The target was a VOC domain-containing protein from the Terrabacteria group, possibly a single domain of it.

Target sequence: MHWSHVGLNCKDQKTTEEFYTRLFGFARARVVELGDSEIVFLRKDAAYLELFPAAGATTAAVNDGPGQAGVMRHLAFQTDSVDAFLAELGDEADITLGPLDFDDYICGWRTVWVRDPDGVIVEVSQGFEDDGRHDKDGA

Starting nanobody, numbered sequentially along the chain: QVQLQESGGGLVQAGGSLRLSCKASGITVSDYIMTWYRQAPGKERELVALIFPFGLIYTVDSVKGRFTISRDNVQNTVYLEMNNLKPEDTAVYYCNASNEDRRVDYWGQGTQVTVSS

Predicted structure:
Amino acid sequence: MHWSHVGLNCKDQKTTEEFYTRLFGFARARVVELGDSEIVFLRKDAAYLELFPAAGATTAAVNDGPGQAGVMRHLAFQTDSVDAFLAELGDEADITLGPLDFDDYICGWRTVWVRDPDGVIVEVSQGFEDDGRHDKDGA
Amino acid sequence: QVQLQESGGGLVQAGGSLRLSCKASGITVSDYIMTWYRQAPGKERELVALIFPFGLIYTVDSVKGRFTISRDNVQNTVYLEMNNLKPEDTAVYYCNASNEDRRVDYWGQGTQVTVSS
């Protein structure tokens, strides 16, 4: 079993496709025709985003407080450089927080959060290394 | 109604210490990103420190090692402990509560900190 995909409800699938293909290097992999609608699969490496039509849907409530267990908090991508990501995008990204450095927690950890077209928070981080501790701390 | 009330500002000599408090009502501080900002006259407001709901902390480099943000969930209060104060720390300090998508944004009225040389 391997990780496959996350499904996104999209007010406008074309706008969402543009966001993830341009900013995160996804490419259209498949379209499933359903008559009046379609499902679009975008692929990056071995994983997919599955874009569902949801025209006229309301944007979900904020994912930052009590009351909505089971709601996905954010999507996240890792990069070699957050600053290079931001420089490539210029003023086009809708940055909600950051860039911020969290070196006190993980050496080299730098992160920024952007909003996708439907309000999904997308984290872009560098410096996420496994700490190598599995069973060695004297349990 | 959401209210954020800052206190603990005042006049202090360089090298001194102050502790700012931000008491919240209408929200629970552990549900929000709580942030201290400051604004000196004629300057843009700048981030000083923040704490996430889950406890992750960021402090801006210019005050790192001197300022510490903390939170008391029982008192529903956020603090900024300021040590080794310098004249360039003189500003109005604001408490802010927000979320990751920035659709929620609550502000206090500010508390003045003045550091004399």

All structures and outcomes here are model predictions, and experiments might show something different.

Round one put serine in place of the binder's Ile57 in CDR2, whose backbone hydrogen-bonded to target Tyr105, and leucine in place of Asn99 in CDR3, which lay against target Val62 and Asp64. Benchmarked against the starting design, the variant ranked lower for predicted binding. Ser57 added a hydrogen bond to Tyr105, but Leu99 met only Asp64, and the binder's Glu100 lost its backbone bond to target Thr96. A loosened CDR3 may have outweighed the gain.

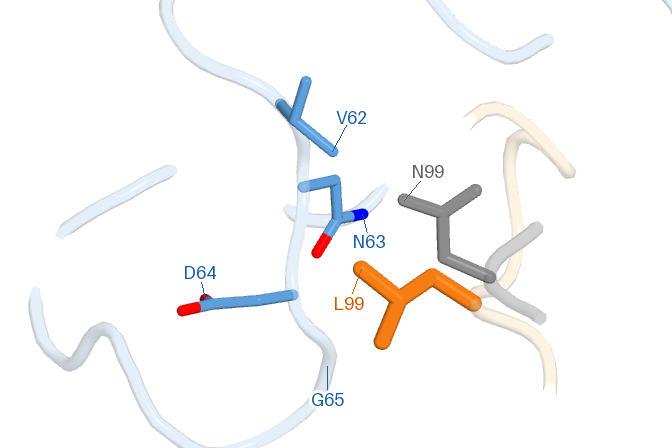
Leucine in place of Asn99 near target Val62, Asn63, Asp64 and Gly65, with the old side chain gray, the new one orange and the target blue. Here and below, any dashes link polar atoms that lie close in one sampled model; the discussion ignores those that don't recur across predictions.

Round two tried lysine in place of Leu56, serine in place of Ile57 and histidine in place of Arg102. Leu56 had rested on the target's Phe102, Tyr105 and Trp109, while the other two bonded to its Tyr105 and Thr96, respectively. Computed binding was far weaker, and no reliable pose emerged. Pushing a charged lysine into an aromatic patch was one plausible cause.

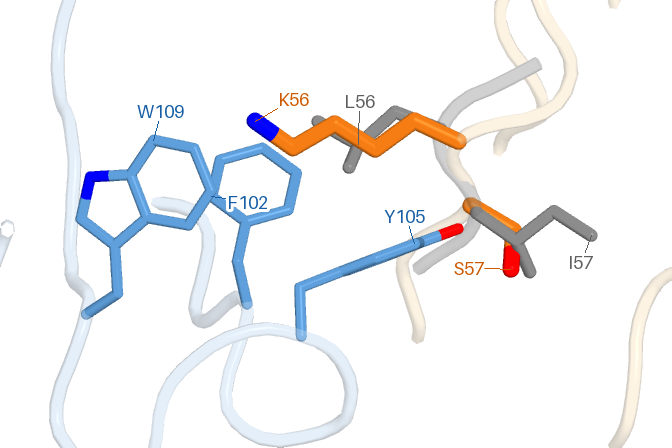
Lysine in place of Leu56 and serine in place of Ile57, with target Phe102, Tyr105 and Trp109.

Round three stayed in CDR2, with arginine in place of both Phe52 and Tyr58, and tyrosine in place of Phe54. Phe52 had covered target Leu97, Phe102 and Trp113, Tyr58 had met target Leu100, Asp101 and Phe102, and Phe54 had leaned on target Arg73. With these substitutions, predicted engagement was severely impaired. The binder could not be placed with confidence, perhaps because two arginines now faced a largely hydrophobic surface.

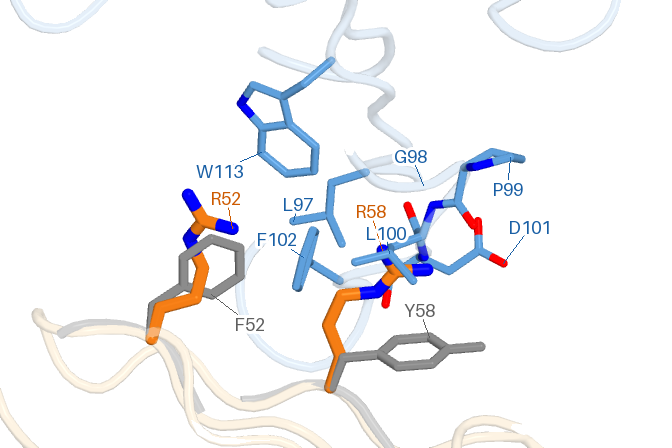
Arginine in place of Phe52 and Tyr58, overlaid on the earlier pose beside target Leu97, Leu100, Phe102 and Trp113.

Round four introduced histidine in place of Asp31, arginine in place of Glu100 and asparagine in place of Asp101. Asp31, in CDR1, had touched target Pro66. Glu100 had formed a salt bridge with target Arg73, and the binder's Asp101 had contacted target Arg115 and Ile121. Placed in the incumbent, still the starting design, the set shifted modelled binding sharply for the worse and left no trustworthy pose. I suspect the charge reversal at 100, which would turn attraction to Arg73 into repulsion.

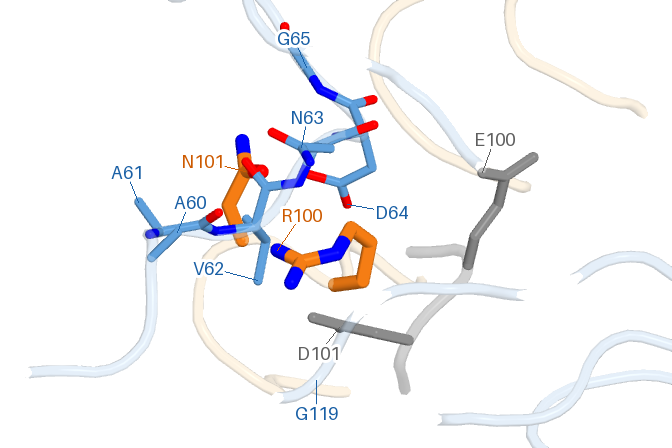
Arginine in place of Glu100 and asparagine in place of Asp101, overlaid on the earlier pose near target Ala60 through Gly65.

Round five used threonine in place of Pro53, which had no stable contact, and isoleucine in place of Arg102, which lay on target Thr96 and hydrogen-bonded to its backbone. Against the incumbent, the prediction was weaker binding. Thr53 only grazed target Arg73, and Ile102 found no lasting partner. Losing the hold on Thr96 probably mattered, since an isoleucine side chain cannot donate a hydrogen bond.

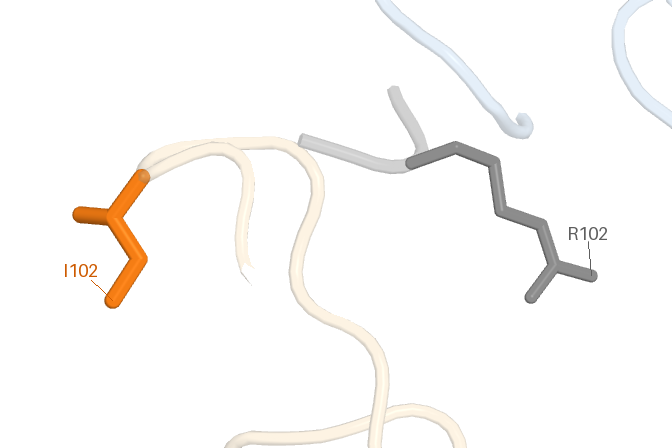
Isoleucine in place of Arg102, with the old binder overlaid on the new pose and no target residue near enough to draw.

Round six put tryptophan in place of Ile57, glutamate in place of Asp101 and valine in place of Arg102. The old residues had hydrogen-bonded to target Tyr105, Arg115 and Thr96, respectively. Benchmarked against the incumbent, the variant ranked far lower for predicted binding. With no dependable pose, the cause stayed open, though three bonded positions had been disturbed at once.

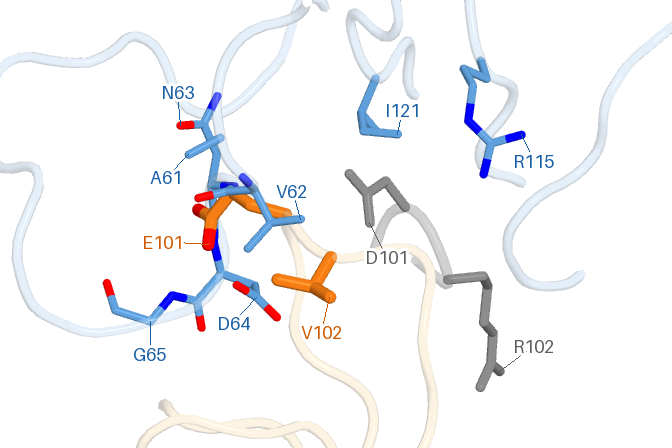
Glutamate in place of Asp101 and valine in place of Arg102, overlaid on the earlier pose near target Val62, Asp64, Arg115 and Ile121.

Round seven tested histidine in place of Tyr32, which had no regular partner, and proline in place of Glu100, which held target Arg73 and Thr96. The pair was computed to bind more weakly. His32 stayed unengaged, and Pro100 merely brushed the target loop from Val62 to Gly67. The pose shifted, separating the binder's Phe52 and Leu56 from target Trp113 and Trp109. Proline offers neither a charge nor a backbone NH, so an anchor had likely been lost.

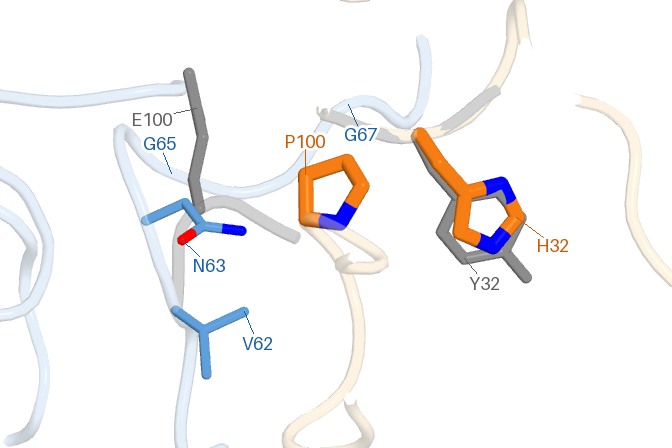
Proline in place of Glu100 and histidine in place of Tyr32, with the old binder overlaid on the new pose, near target Val62, Asn63, Gly65 and Gly67.

Round eight brought serine in place of both Tyr58 and Asp101, and threonine in place of Val104. Tyr58 had lain across target Leu100 to Phe102, the binder's Asp101 had met target Arg115 and Ile121, and Val104 had no consistent contact. Predicted engagement was enhanced, and this variant became the incumbent. Ser58 hydrogen-bonded to the backbone of target Asp101, while the binder's Leu50 and Phe52 reached target Leu100. Ser101 kept its predecessor's contacts and added target Val62 and Asp64, whereas Thr104 remained free. The smaller side chains may have let the surfaces settle closer.

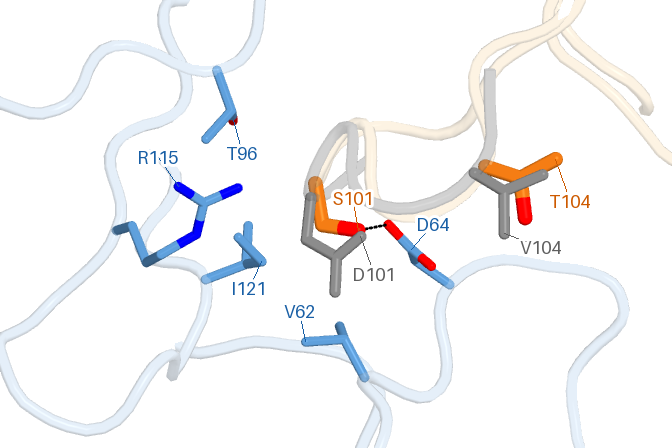
Serine in place of Asp101 and threonine in place of Val104, with target Val62, Asp64, Thr96, Arg115 and Ile121.

Round nine put glutamate in place of Phe54, by now only skimming target Arg73, and isoleucine in place of Arg103, which bonded to the backbone of target Val62 and Gly65 and formed a salt bridge with Asp64. Placed in the incumbent, the pair shifted modelled binding favorably and was carried forward. Glu54 made a salt bridge with Arg73, and Ile103 settled against Val62. The new charge pair may have repaid the polar bonds surrendered at 103, though neither substitution was tested alone.

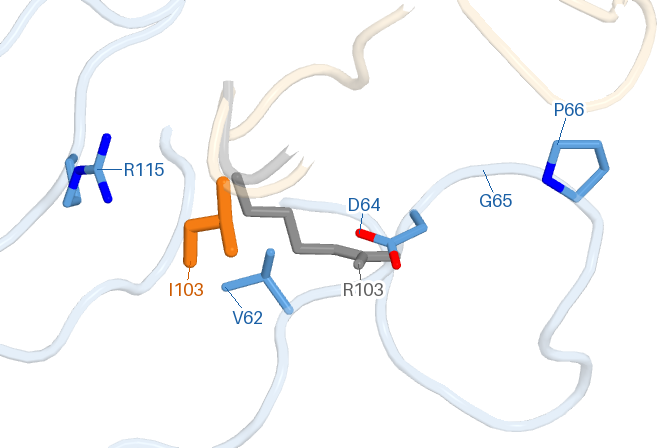
Isoleucine in place of Arg103, with target Val62, Asp64, Gly65, Pro66 and Arg115.

Round ten tried tryptophan in place of Ser30, valine in place of Ile33 and arginine in place of Pro53. Ser30 and Ile33 had made glancing contact with target Pro66 and Leu97, respectively, and Pro53 sat against Pro66. Relative to the incumbent, expected binding was weaker. Trp30 and Val33 made no sustained contact, and Arg53 only grazed target Gly65 to Gly67. Replacing a rigid proline may also have unsettled CDR2.

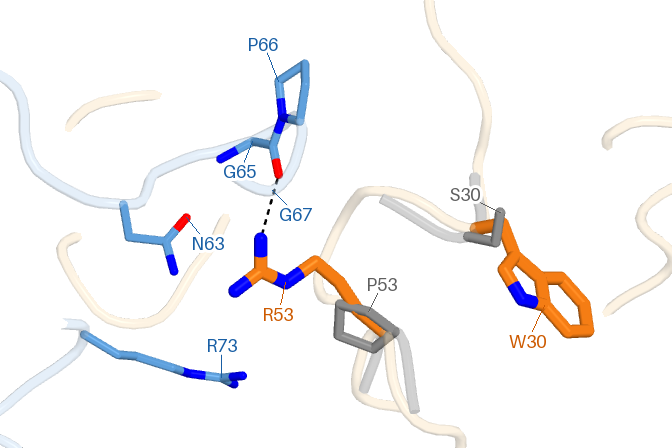
Arginine in place of Pro53 and tryptophan in place of Ser30, near target Gly65, Pro66, Gly67 and Arg73.

Round eleven combined threonine in place of Ile57, tryptophan in place of Asn99 and aspartate in place of Ser101. The old residues had touched target Tyr105, Asp64, and the group of Val62, Arg115 and Ile121, respectively. Benchmarked against the incumbent, the variant ranked about equally for predicted binding and was not kept. Thr57 added a bond to Tyr105, and Trp99 spread over target Asn63 to Pro66 and Arg73, but the restored aspartate gave up Val62. Gains and losses may have cancelled.

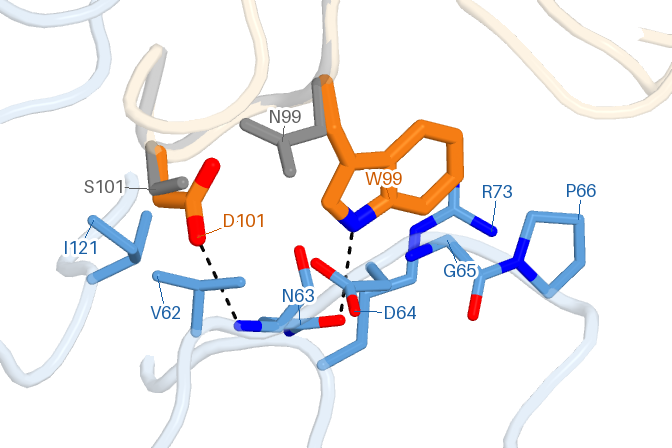
Aspartate in place of Ser101 and tryptophan in place of Asn99, with target Val62 through Pro66, Arg73 and Ile121.

Round twelve used glutamate in place of Asp31, which lightly touched target Pro66, and proline in place of Asn99, which rested on target Asp64. Computed binding was weaker. Pro99 still met Asp64, and Glu31 just reached the same residue. The contacts explained little, although proline could have strained CDR3.

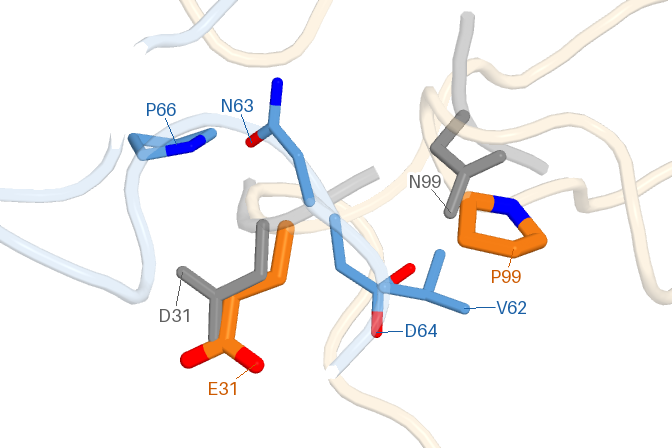
Proline in place of Asn99 and glutamate in place of Asp31, with target Val62, Asn63, Asp64 and Pro66.

Round thirteen put isoleucine in place of Thr28, methionine in place of Phe52 and phenylalanine in place of Asn99. Thr28 had no firm contact, Phe52 covered target Leu97, Leu100, Phe102 and Trp113, and Asn99 met target Asp64. Predicted engagement was roughly preserved, so the incumbent stayed. Ile28 remained free and Met52 left the hydrophobic patch, while Phe99 lay along target Asn63 to Gly65 and Arg73. The ring gained at 99 may have offset the ring lost at 52.

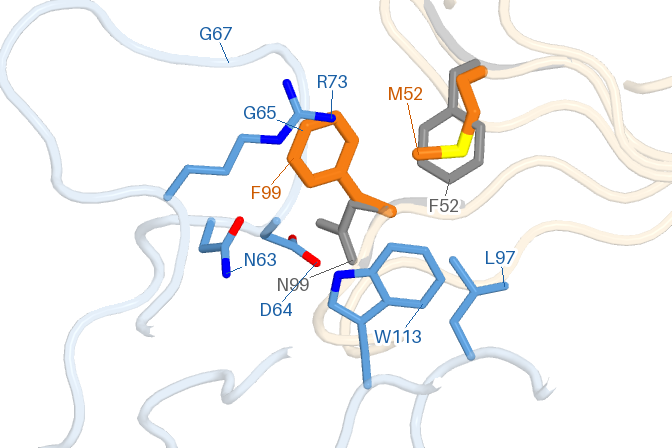
Phenylalanine in place of Asn99 and methionine in place of Phe52, with target Asn63, Asp64, Gly65, Arg73, Leu97 and Trp113.

Round fourteen introduced glutamate in place of Asp31, tyrosine in place of Leu50 and valine in place of Ser101. Asp31 had skimmed target Pro66, Leu50 had met target Leu100, and Ser101 had nestled by target Val62, Arg115 and Ile121. In the incumbent, these shifted modelled binding very unfavorably, and no credible pose was found. A bulky tyrosine or a branched valine might have crowded the interface.

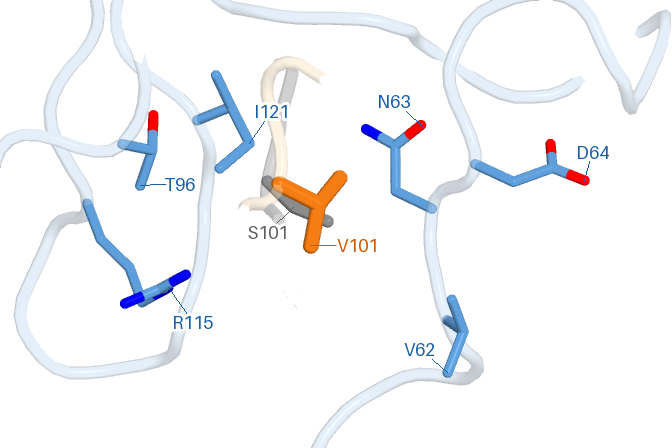
Valine in place of Ser101, with target Val62, Asn63, Asp64, Thr96, Arg115 and Ile121.

Round fifteen tried tyrosine in place of Asp31, alanine in place of Gly55 and asparagine in place of Ser101. The first two had been marginal contacts with target Pro66 and Tyr105, and Ser101 had met target Val62, Arg115 and Ile121. Against the incumbent, predicted binding was about equivalent, and nothing was adopted. Tyr31 rested on Pro66, Ala55 stayed marginal, and Asn101 kept the serine's contacts while bonding to the backbone of target Asn63. Position 101 apparently accepted several compact polar residues.

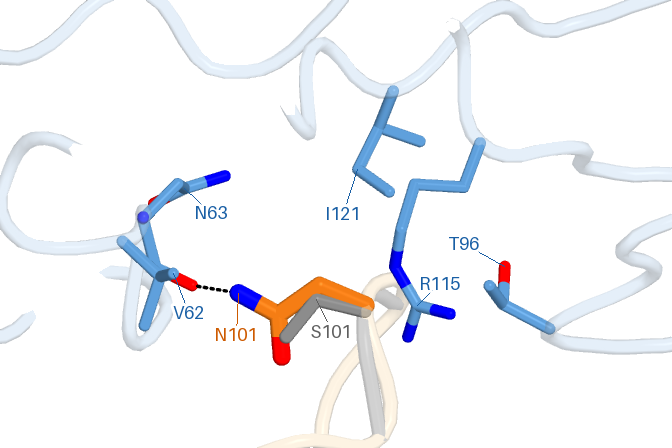
Asparagine in place of Ser101, with target Val62, Asn63, Thr96, Arg115 and Ile121.

Round sixteen put isoleucine in place of Phe52, tryptophan in place of Leu56 and arginine in place of Thr104. Phe52 had filled the patch around target Leu97 and Trp113, Leu56 had met target Phe102 and Tyr105, and Thr104 was unengaged. Benchmarked against the incumbent, the variant ranked far lower for predicted binding. Trp56 reached target Trp109 and Arg104 formed a salt bridge with target Asp64, but Ile52 retained only a slight touch on Phe102. Emptying that patch was the likeliest cost, here without a new ring at 99 to compensate.

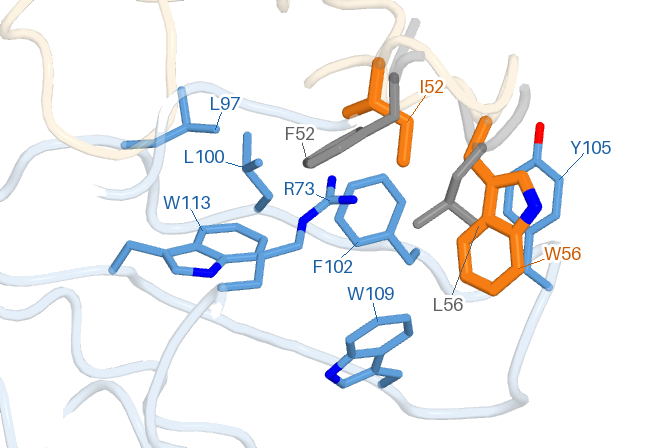
Tryptophan in place of Leu56 and isoleucine in place of Phe52, with target Leu97, Leu100, Phe102, Tyr105, Trp109 and Trp113.

Round seventeen used methionine in place of Leu56, tyrosine in place of Asn99 and serine in place of Thr104. Leu56 had touched target Phe102 and Tyr105, Asn99 had touched target Asp64, and Thr104 had no steady partner. Computed binding was tighter, making this the new incumbent. Met56 extended to target Trp109. Tyr99 lay on target Asp64, Gly65 and Arg73, hydrogen-bonding to the arginine, while Ser104 bonded to Asp64 and the binder's Tyr32 engaged Gly65. The gain plausibly came from adding these contacts with Phe52 left intact.

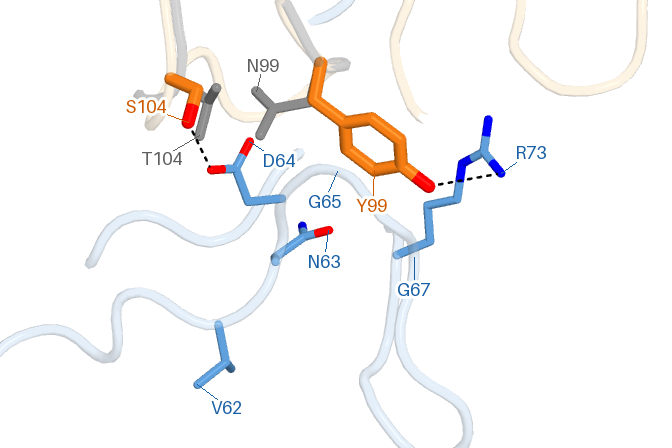
Tyrosine in place of Asn99 and serine in place of Thr104, with target Val62 through Gly65, Gly67 and Arg73.

That variant was the best overall, with a confidently modelled interface and far better predicted binding than the start. It carried Glu54, Met56, Ser58, Tyr99, Ser101, Ile103 and Ser104.

Final sequence: QVQLQESGGGLVQAGGSLRLSCKASGITVSDYIMTWYRQAPGKERELVALIFPEGMISTVDSVKGRFTISRDNVQNTVYLEMNNLKPEDTAVYYCNASYESRISDYWGQGTQVTVSS

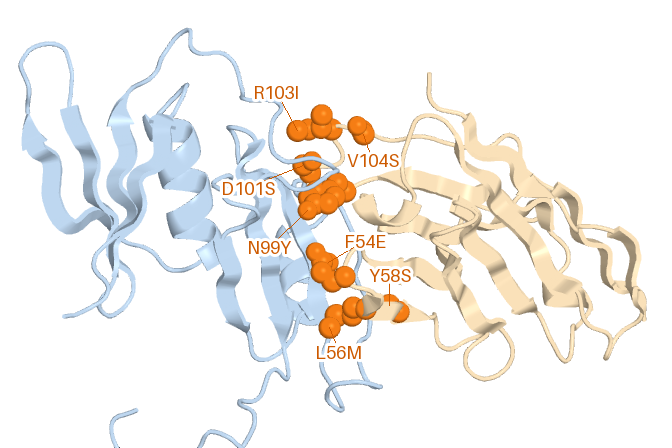
The final complex, with the target pale blue, the binder pale orange and the side chains that differ from the start as orange spheres.

The predictions favored a binder that held two regions of this target, though substitutions always came in groups, so each preference is an inference. The first was the hydrophobic surface of target Leu97, Leu100, Phe102, Tyr105, Trp109 and Trp113. It suited phenylalanine at binder position 52, leucine at 50, a flexible nonpolar residue such as methionine at 56, a backbone hydrogen bond from 57 and a small serine at 58.

The second was the more polar region around target Arg73, Thr96, Arg115 and the loop from Ala61 to Pro66. Here the predictions favored glutamates at binder positions 54 and 100 to pair with Arg73, an aromatic residue at 99, preferably tyrosine, and a compact polar residue at 101. Arginine at 102 held Thr96, while isoleucine at 103 and serine at 104 fitted against the loop.

The predictions argued against positive charges facing the hydrophobic surface, giving up the ring at 52, proline at 99 or 100, and replacing Glu100 or Arg102. Extra contacts elsewhere did not reliably make up for losing one of these anchors.